Client: Which surface of the target does this nanobody cover? The target is a bacterial VWFA domain-containing protein, or possibly one domain of it.

Target sequence: MRRLPVYILIDTSTSMRGEPIEAVKVGIMSLIESLNQDPYALETVCLSIITYNAKAEQIVPLTEVYKFHFPEIVAKGRSALGEALMMLTEKVSEEVHKNTPTAKGDWEPLLFILSDGGYSGPIAKPVAEFKKIPFAVVVACAAGEKSHIDVLKKITNDVIQISSIDSASIKSYFKWISSSISTASLKIENSGEYDMTIDTLPPLPNEIKVLRSNNN

Starting nanobody: QVQLQESGGGLVQAGGSLRLSCAASGNIFEILANGWYRQAPGKEREFVAGILENGFPKYADSVKGRFTISRDNAKNTVYLQMNSLKPEDTAVYYCAVLARLRSDPERPRTYWGQGTQVTVSS

The predicted pose of the binder on its target:
Amino acid sequence: MRRLPVYILIDTSTSMRGEPIEAVKVGIMSLIESLNQDPYALETVCLSIITYNAKAEQIVPLTEVYKFHFPEIVAKGRSALGEALMMLTEKVSEEVHKNTPTAKGDWEPLLFILSDGGYSGPIAKPVAEFKKIPFAVVVACAAGEKSHIDVLKKITNDVIQISSIDSASIKSYFKWISSSISTASLKIENSGEYDMTIDTLPPLPNEIKVLRSNNN
Amino acid sequence: QVQLQESGGGLVQAGGSLRLSCAASGNIFEILANGWYRQAPGKEREFVAGILENGFPKYADSVKGRFTISRDNAKNTVYLQMNSLKPEDTAVYYCAVLARLRSDPERPRTYWGQGTQVTVSS
Repeated sequence: MRRLPVYILIDTSTSMRGEPIEAVKVGIMSLIESLNQDPYALETVCLSIITYNAKAEQIVPLTEVYKFHFPEIVAKGRSALGEALMMLTEKVSEEVHKNTPTAKGDWEPLLFILSDGGYSGPIAKPVAEFKKIPFAVVVACAAGEKSHIDVLKKITNDVIQISSIDSASIKSYFKWISSSISTASLKIENSGEYDMTIDTLPPLPNEIKVLRSNNN
Repeated sequence: QVQLQESGGGLVQAGGSLRLSCAASGNIFEILANGWYRQAPGKEREFVAGILENGFPKYADSVKGRFTISRDNAKNTVYLQMNSLKPEDTAVYYCAVLARLRSDPERPRTYWGQGTQVTVSS
């Protein structure tokens, strides 16, 4: 059966305390409400959430949208991005069905990242292992100023930015994620095939700035 | 292999009420979600109300407080009670069911009713 896996990777370090983490919770709730209203997303989409702070944790395993239970999310600790990428790599390998000689596996997954600031620990090997996984789209949202841009560009060419960690910008990002997933699920229904890039996704809200290399 | 039998539509004056029903039958292993959608002329089909696996109802903002969805699991029937109807509610209303068939119990699919016309006159 061809599912559309979607992974959301969320920085839950100490800088996310207060308004930012509450906006993440509201954003996830709104995302799930929107997907549950979309009959094609209900048929095909599976969603997983991985948070990271000093440790990485898959707080929602890859799960059909209609079965989703809202997880507890707490902001604390440092940003262990390398551990997050290693866990993401492991979970995608375990949970996403590969093609067999007799059947097609799942669609190539979508990945959405929300990162708030700095990172700790080594990243070179985690990035190398992550790059072996065929994602259809990887979008990394830099929440705040410039320090994450260079590391996020090692992960994906599709880097976007919200200029500050505020409630409206975070909620807009999750709304855009919802629209992007709905667009992907509709293309699958209409054509049985999809070719996704950030350019084929819905327009970004005005609060969000695209940061792309000119020589992509 | 799933038949959805919709009923309860019609013509009603603004401020009036209608109750839609949708009975599901056929080779059903499990019903995972029920929903009502509507489509006005020249517009895209839009969500109205739904009940997910956990039994929690959800509503489009435009109908909250006026419409109530309910489900009778023994009859595999979903209802939409529509109160305080407005001309803007005029549309073809579709029942949708997310279900697994006994012949393919691992794959849920969406099944649609034929639609029932609701017309609200001023």

Consultant: It covers a mostly helical patch that includes target N36, Q37, P39, L42, E43 and Y66, along with M1 at the N terminus. Numbering is sequential along each chain and follows no antibody scheme. None of these nanobodies has been made or assayed, so all structures and binding outcomes are computed. Each mutant is compared with its parent, the best design up to that point.

Client: How does E53T/R100E fare, with replacements in CDR2 and CDR3?

Consultant: It ranks far worse, so the starting design remains the parent. There, binder E53 rests against target Y66, while binder R100 hydrogen-bonds to that tyrosine and lies near the positive charge of target K67. Glutamate at 100 could in principle relieve the repulsion, but the mutant has no reliable placement on the target. Disturbing both partners of Y66 may be the cost, though their effects cannot be separated.

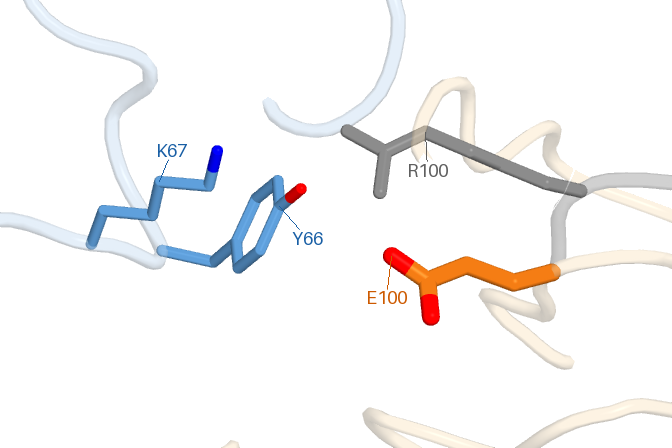
Binder R100E beside target Y66 and K67, with the old side chain in gray, the new one in orange and target residues in blue. The close-ups each come from a single predicted structure, whose polar contacts are dashed; a bond that most other predictions lack is treated as absent in the text.

Client: What about R109K, in CDR3?

Consultant: It comes out about level in the prediction and is not kept. Arginine and lysine both just graze target E43. Each is long and positively charged, which probably explains why the exchange matters so little.

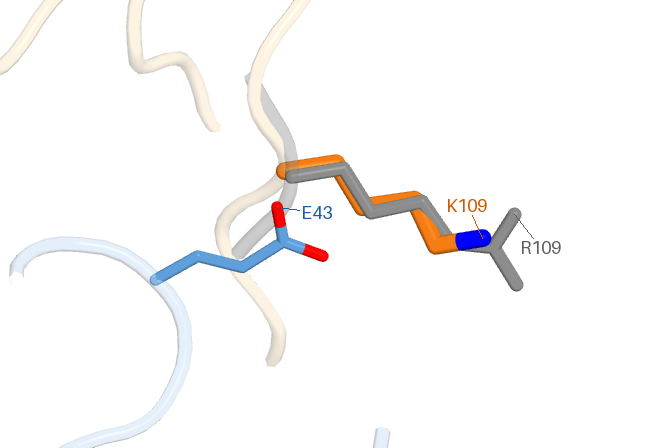
Binder R109K near target E43.

Client: And L52F/D104G, in CDR2 and CDR3?

Consultant: This mutant underperforms in silico, and the parent stays. Binder L52 lies against target N36, whereas binder D104 makes no lasting contact. With both replaced, the binding position becomes uncertain. Phenylalanine may fit poorly in the leucine's space, or glycine may loosen CDR3.

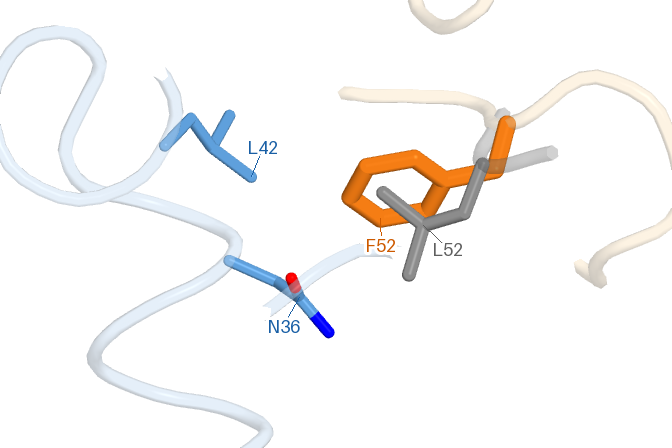
Binder L52F with target N36 and L42.

Client: What does R107Y do in CDR3?

Consultant: It is predicted to destabilize the complex severely and is dropped. Binder R107 lies against target M1 in the parent, while the tyrosine mutant cannot be placed with confidence. Arginine offers a flexible hydrocarbon stem and a charged tip, and I infer that a rigid, neutral ring substitutes poorly for one or both.

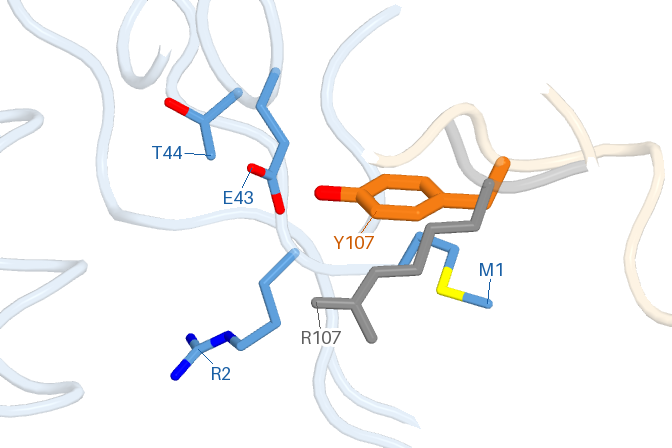
Binder R107Y laid onto the parent's pose, with target M1, R2, E43 and T44.

Client: Suppose two CDR3 arginines change together, as in R100Y/R107E?

Consultant: That mutant is far less likely to bind, by the model, and neither replacement is kept. It alters the binder's hydrogen-bond partner for target Y66 and reverses the charge beside target M1. No dependable new contacts emerge. An acid at 107 might be repelled by target E43, but the tyrosine at 100 could also be responsible.

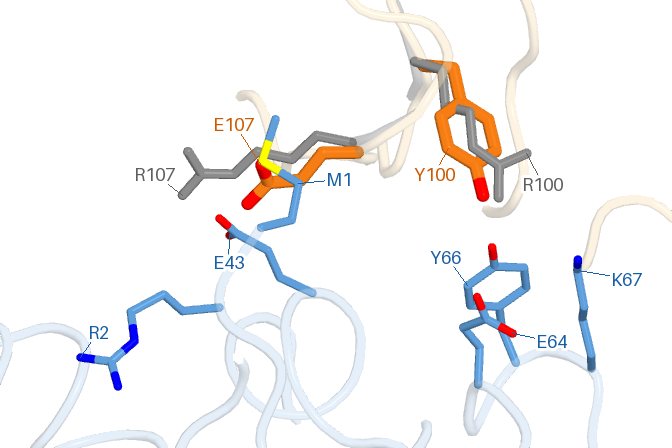
Binder R100Y/R107E overlaid on the parent's pose, with target M1, R2, E43, E64, Y66 and K67.

Client: How about T110Y, near the end of CDR3?

Consultant: It comes out far behind in the prediction, leaving the parent in place. Binder T110 hydrogen-bonds to the backbone of target P39, and with tyrosine the model finds no convincing arrangement. Threonine is compact and branches close to the backbone, so a long aromatic side chain may simply be the wrong shape for this spot.

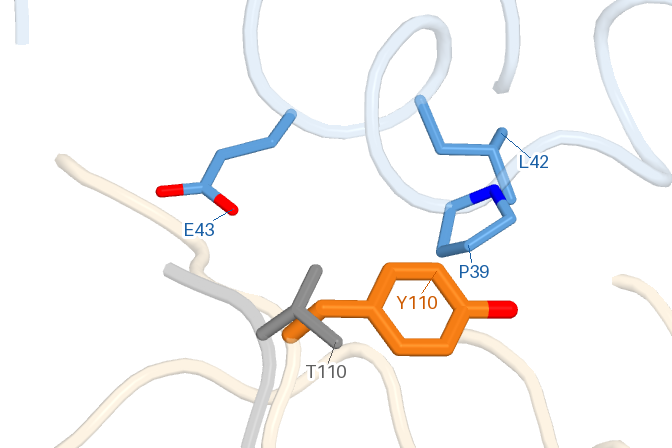
Binder T110Y with target P39, L42 and E43.

Client: What happens with L98W/R109F, both in CDR3?

Consultant: The pair underperforms badly in silico and is discarded. Binder L98 nestles among target L42, E43 and Y66, while binder R109 only brushes E43. The mutant's contacts are unresolved. Tryptophan could overfill a site that suits leucine, although losing the positive charge at 109 may contribute.

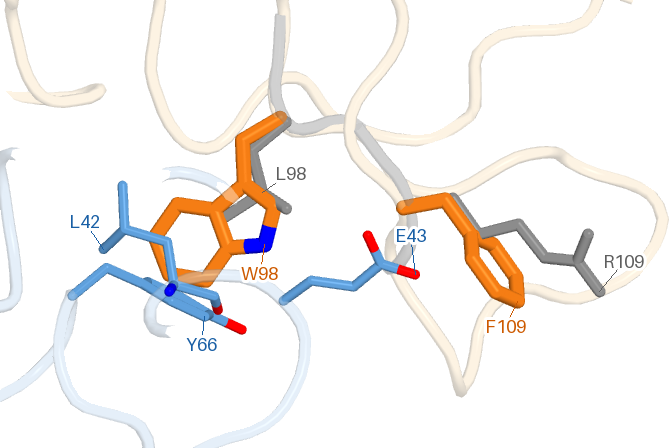
Binder L98W/R109F superimposed on the parent's pose, with target L42, E43 and Y66.

Client: And exchanging charges between CDR2 and CDR3, with E53R/R107E?

Consultant: It ranks far worse, so the parent is unchanged. The contacts at stake are binder E53 with target Y66 and binder R107 with target M1, and the mutant has no trustworthy pose. Net charge is preserved, which suggests that the location of the charges, or the shapes of these side chains, matters more than the total.

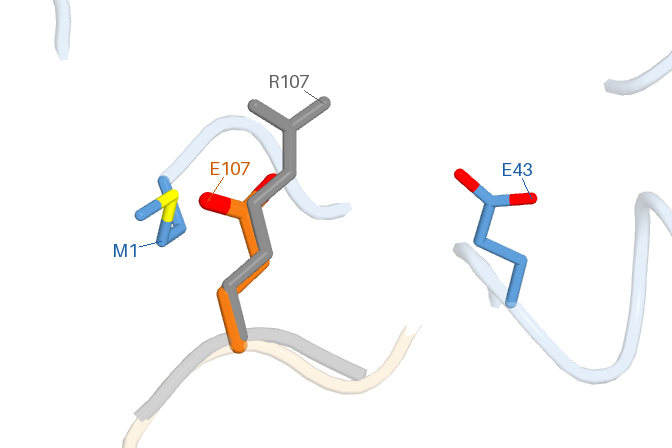
Binder R107E laid onto the parent's pose, near target M1 and E43.

Client: What is the outcome for L32K/R109Q, in CDR1 and CDR3?

Consultant: By the model, binding is much less likely, and the mutant is set aside. Binder L32 gives target Y66 a nonpolar neighbor, and binder R109 sits loosely by target E43. Where the new side chains would settle is unclear. Partly burying a charged lysine against the ring could be costly, but this pair does not isolate that effect.

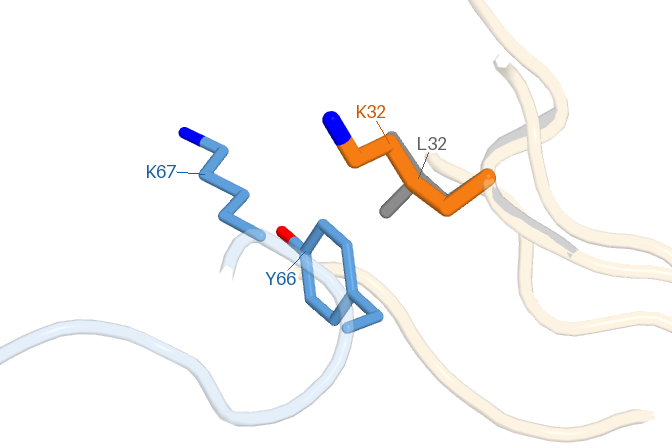
Binder L32K overlaid on the parent's pose, with target Y66 and K67.

Client: How does L98E do in CDR3?

Consultant: It is predicted to destabilize the complex greatly, so leucine stays. The parent's contacts with target L42, E43 and Y66 give way to no well-defined binding mode. Glutamate would have to shed water beside a leucine and an aromatic ring while approaching another acid, a plausible reason for the loss.

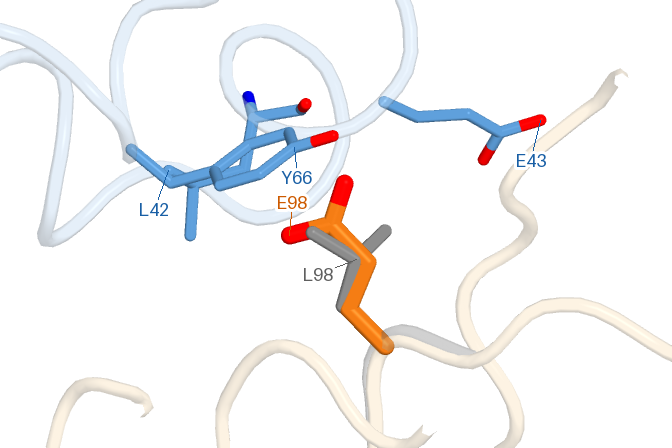
Binder L98E superimposed on the parent's pose, with target L42, E43 and Y66.

Client: And T110I, in the same loop?

Consultant: It outperforms the parent by a wide margin in silico and becomes the new parent. Threonine's hydrogen bond to the backbone of target P39 disappears. Instead, binder I110 presses against target P39 and E43, and its own backbone hydrogen-bonds to E43. Elsewhere, binder R109 gains contact with target M1, and binder L98 loses contact with E43.

Isoleucine keeps threonine's branching but is nonpolar, which seems to suit the proline ring and the glutamate's hydrocarbon stem. Since the old hydrogen bond is dispensable, tyrosine's poor result here more likely reflects size or shape.

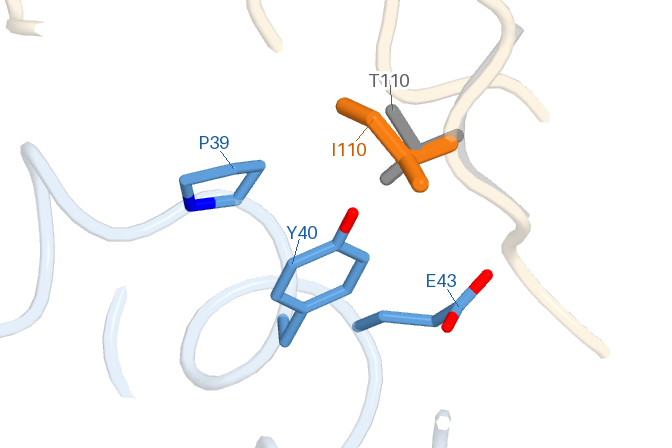
Binder T110I with target P39, Y40 and E43.

Client: On that parent, what does L52F/R107F do?

Consultant: It falls far behind in the prediction and is not carried forward. Rings replace binder L52, beside target N36, and binder R107, beside target M1, and the nanobody no longer has a clear placement. This echoes the earlier mutants containing L52F or an aromatic residue at 107, without showing how to divide the loss.

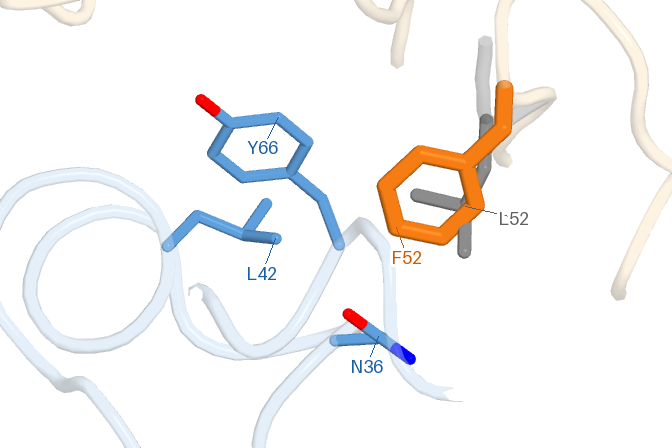
Binder L52F laid onto the parent's pose, with target N36, L42 and Y66.

Client: What about P108Y, in CDR3?

Consultant: That ranks far worse, and proline is retained. Binder P108 only skims target E43 and Y66, and the tyrosine mutant yields no reliable complex, so the contacts do not explain the size of the drop. Proline restricts the backbone and may hold its neighbors in position, or tyrosine may be too bulky.

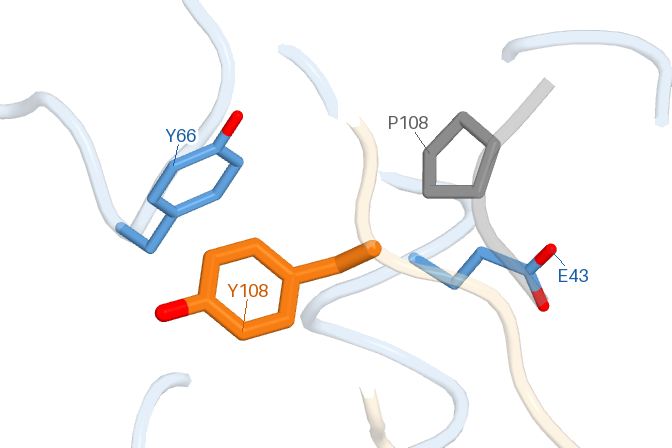
Binder P108Y with target E43 and Y66.

Client: How does K58T fare in CDR2?

Consultant: It comes out ahead in the prediction and joins T110I in the parent. Binder K58 forms a salt bridge with target E33 in the starting design, but hardly reaches it once T110I is present. T58 has no persistent target contact. Meanwhile, binder P108 settles against target Y66, binder R100 loses its hydrogen bond to Y66, and binder R109 loses contact with target M1. The gain may come from a small shift in seating, but the contacts give no clear cause.

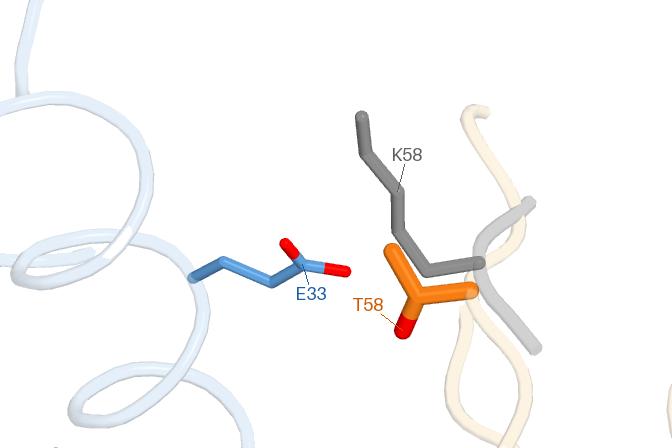
Binder K58T near target E33.

Client: And L32I/P105G, in CDR1 and CDR3?

Consultant: This mutant is more likely to bind, by the model, and both replacements are kept. Binder I32 lies against target Y66 just as leucine does, and neither proline nor glycine at binder position 105 steadily touches the target. Binder L98 regains contact with target E43, and binder R100 is no longer close to the like charge of target K67. Isoleucine may fit the ring better, or glycine may let CDR3 relax, but neither can take the credit alone.

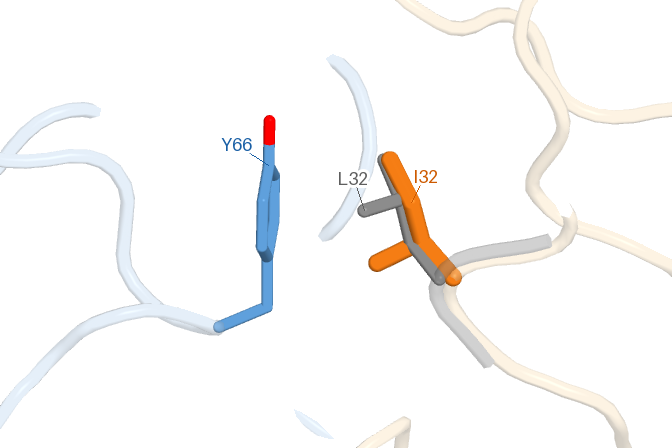
Binder L32I beside target Y66.

Client: Which design is best overall?

Consultant: The one carrying L32I/K58T/P105G/T110I. It ranks far better than the start, and its interface is predicted with confidence.

Final nanobody: QVQLQESGGGLVQAGGSLRLSCAASGNIFEIIANGWYRQAPGKEREFVAGILENGFPTYADSVKGRFTISRDNAKNTVYLQMNSLKPEDTAVYYCAVLARLRSDGERPRIYWGQGTQVTVSS

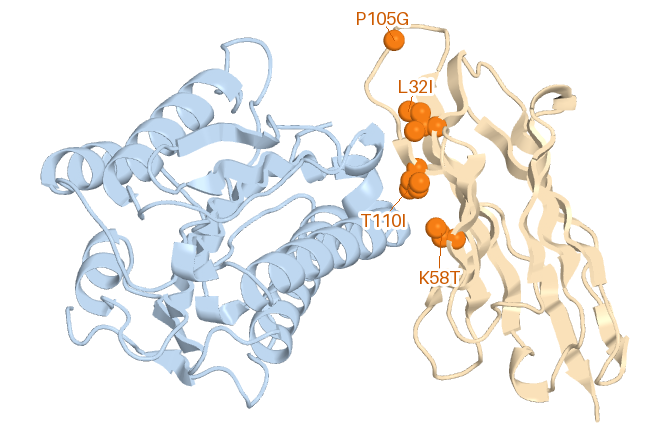
The whole final complex, with the target in pale blue, the binder in pale orange and the side chains that differ from the start as orange spheres.

Client: So what does this target want from a binder?

Consultant: The predictions favor moderately sized nonpolar side chains against its helical patch. The clearest case is binder I110 on target P39 and E43. Binder L98 meets target L42, E43 and Y66, and binder I32 and P108 also lie against Y66.

Around that core, they favor arginine at binder 107, which touches target M1 and R3 in the final model. Binder R109 ends up against M1 and in a salt bridge with target E43, though lysine does about as well in the starting design. The original salt bridge from binder 58 appears unnecessary.

The framework contributes too, although no mutant probes it. Binder Y37 and W112 contact target P39, binder F47 rests on target Q37, Y37 hydrogen-bonds to the Q37 backbone, and binder R45 hydrogen-bonds to target Y40.

The predictions argue against an acid at binder 98 and tyrosine at 107, 108 or 110. With less certainty, because the replacements come in pairs, they also disfavor lysine at 32, bulky rings at 52 or 98, and charge reversals at 53, 100 or 107.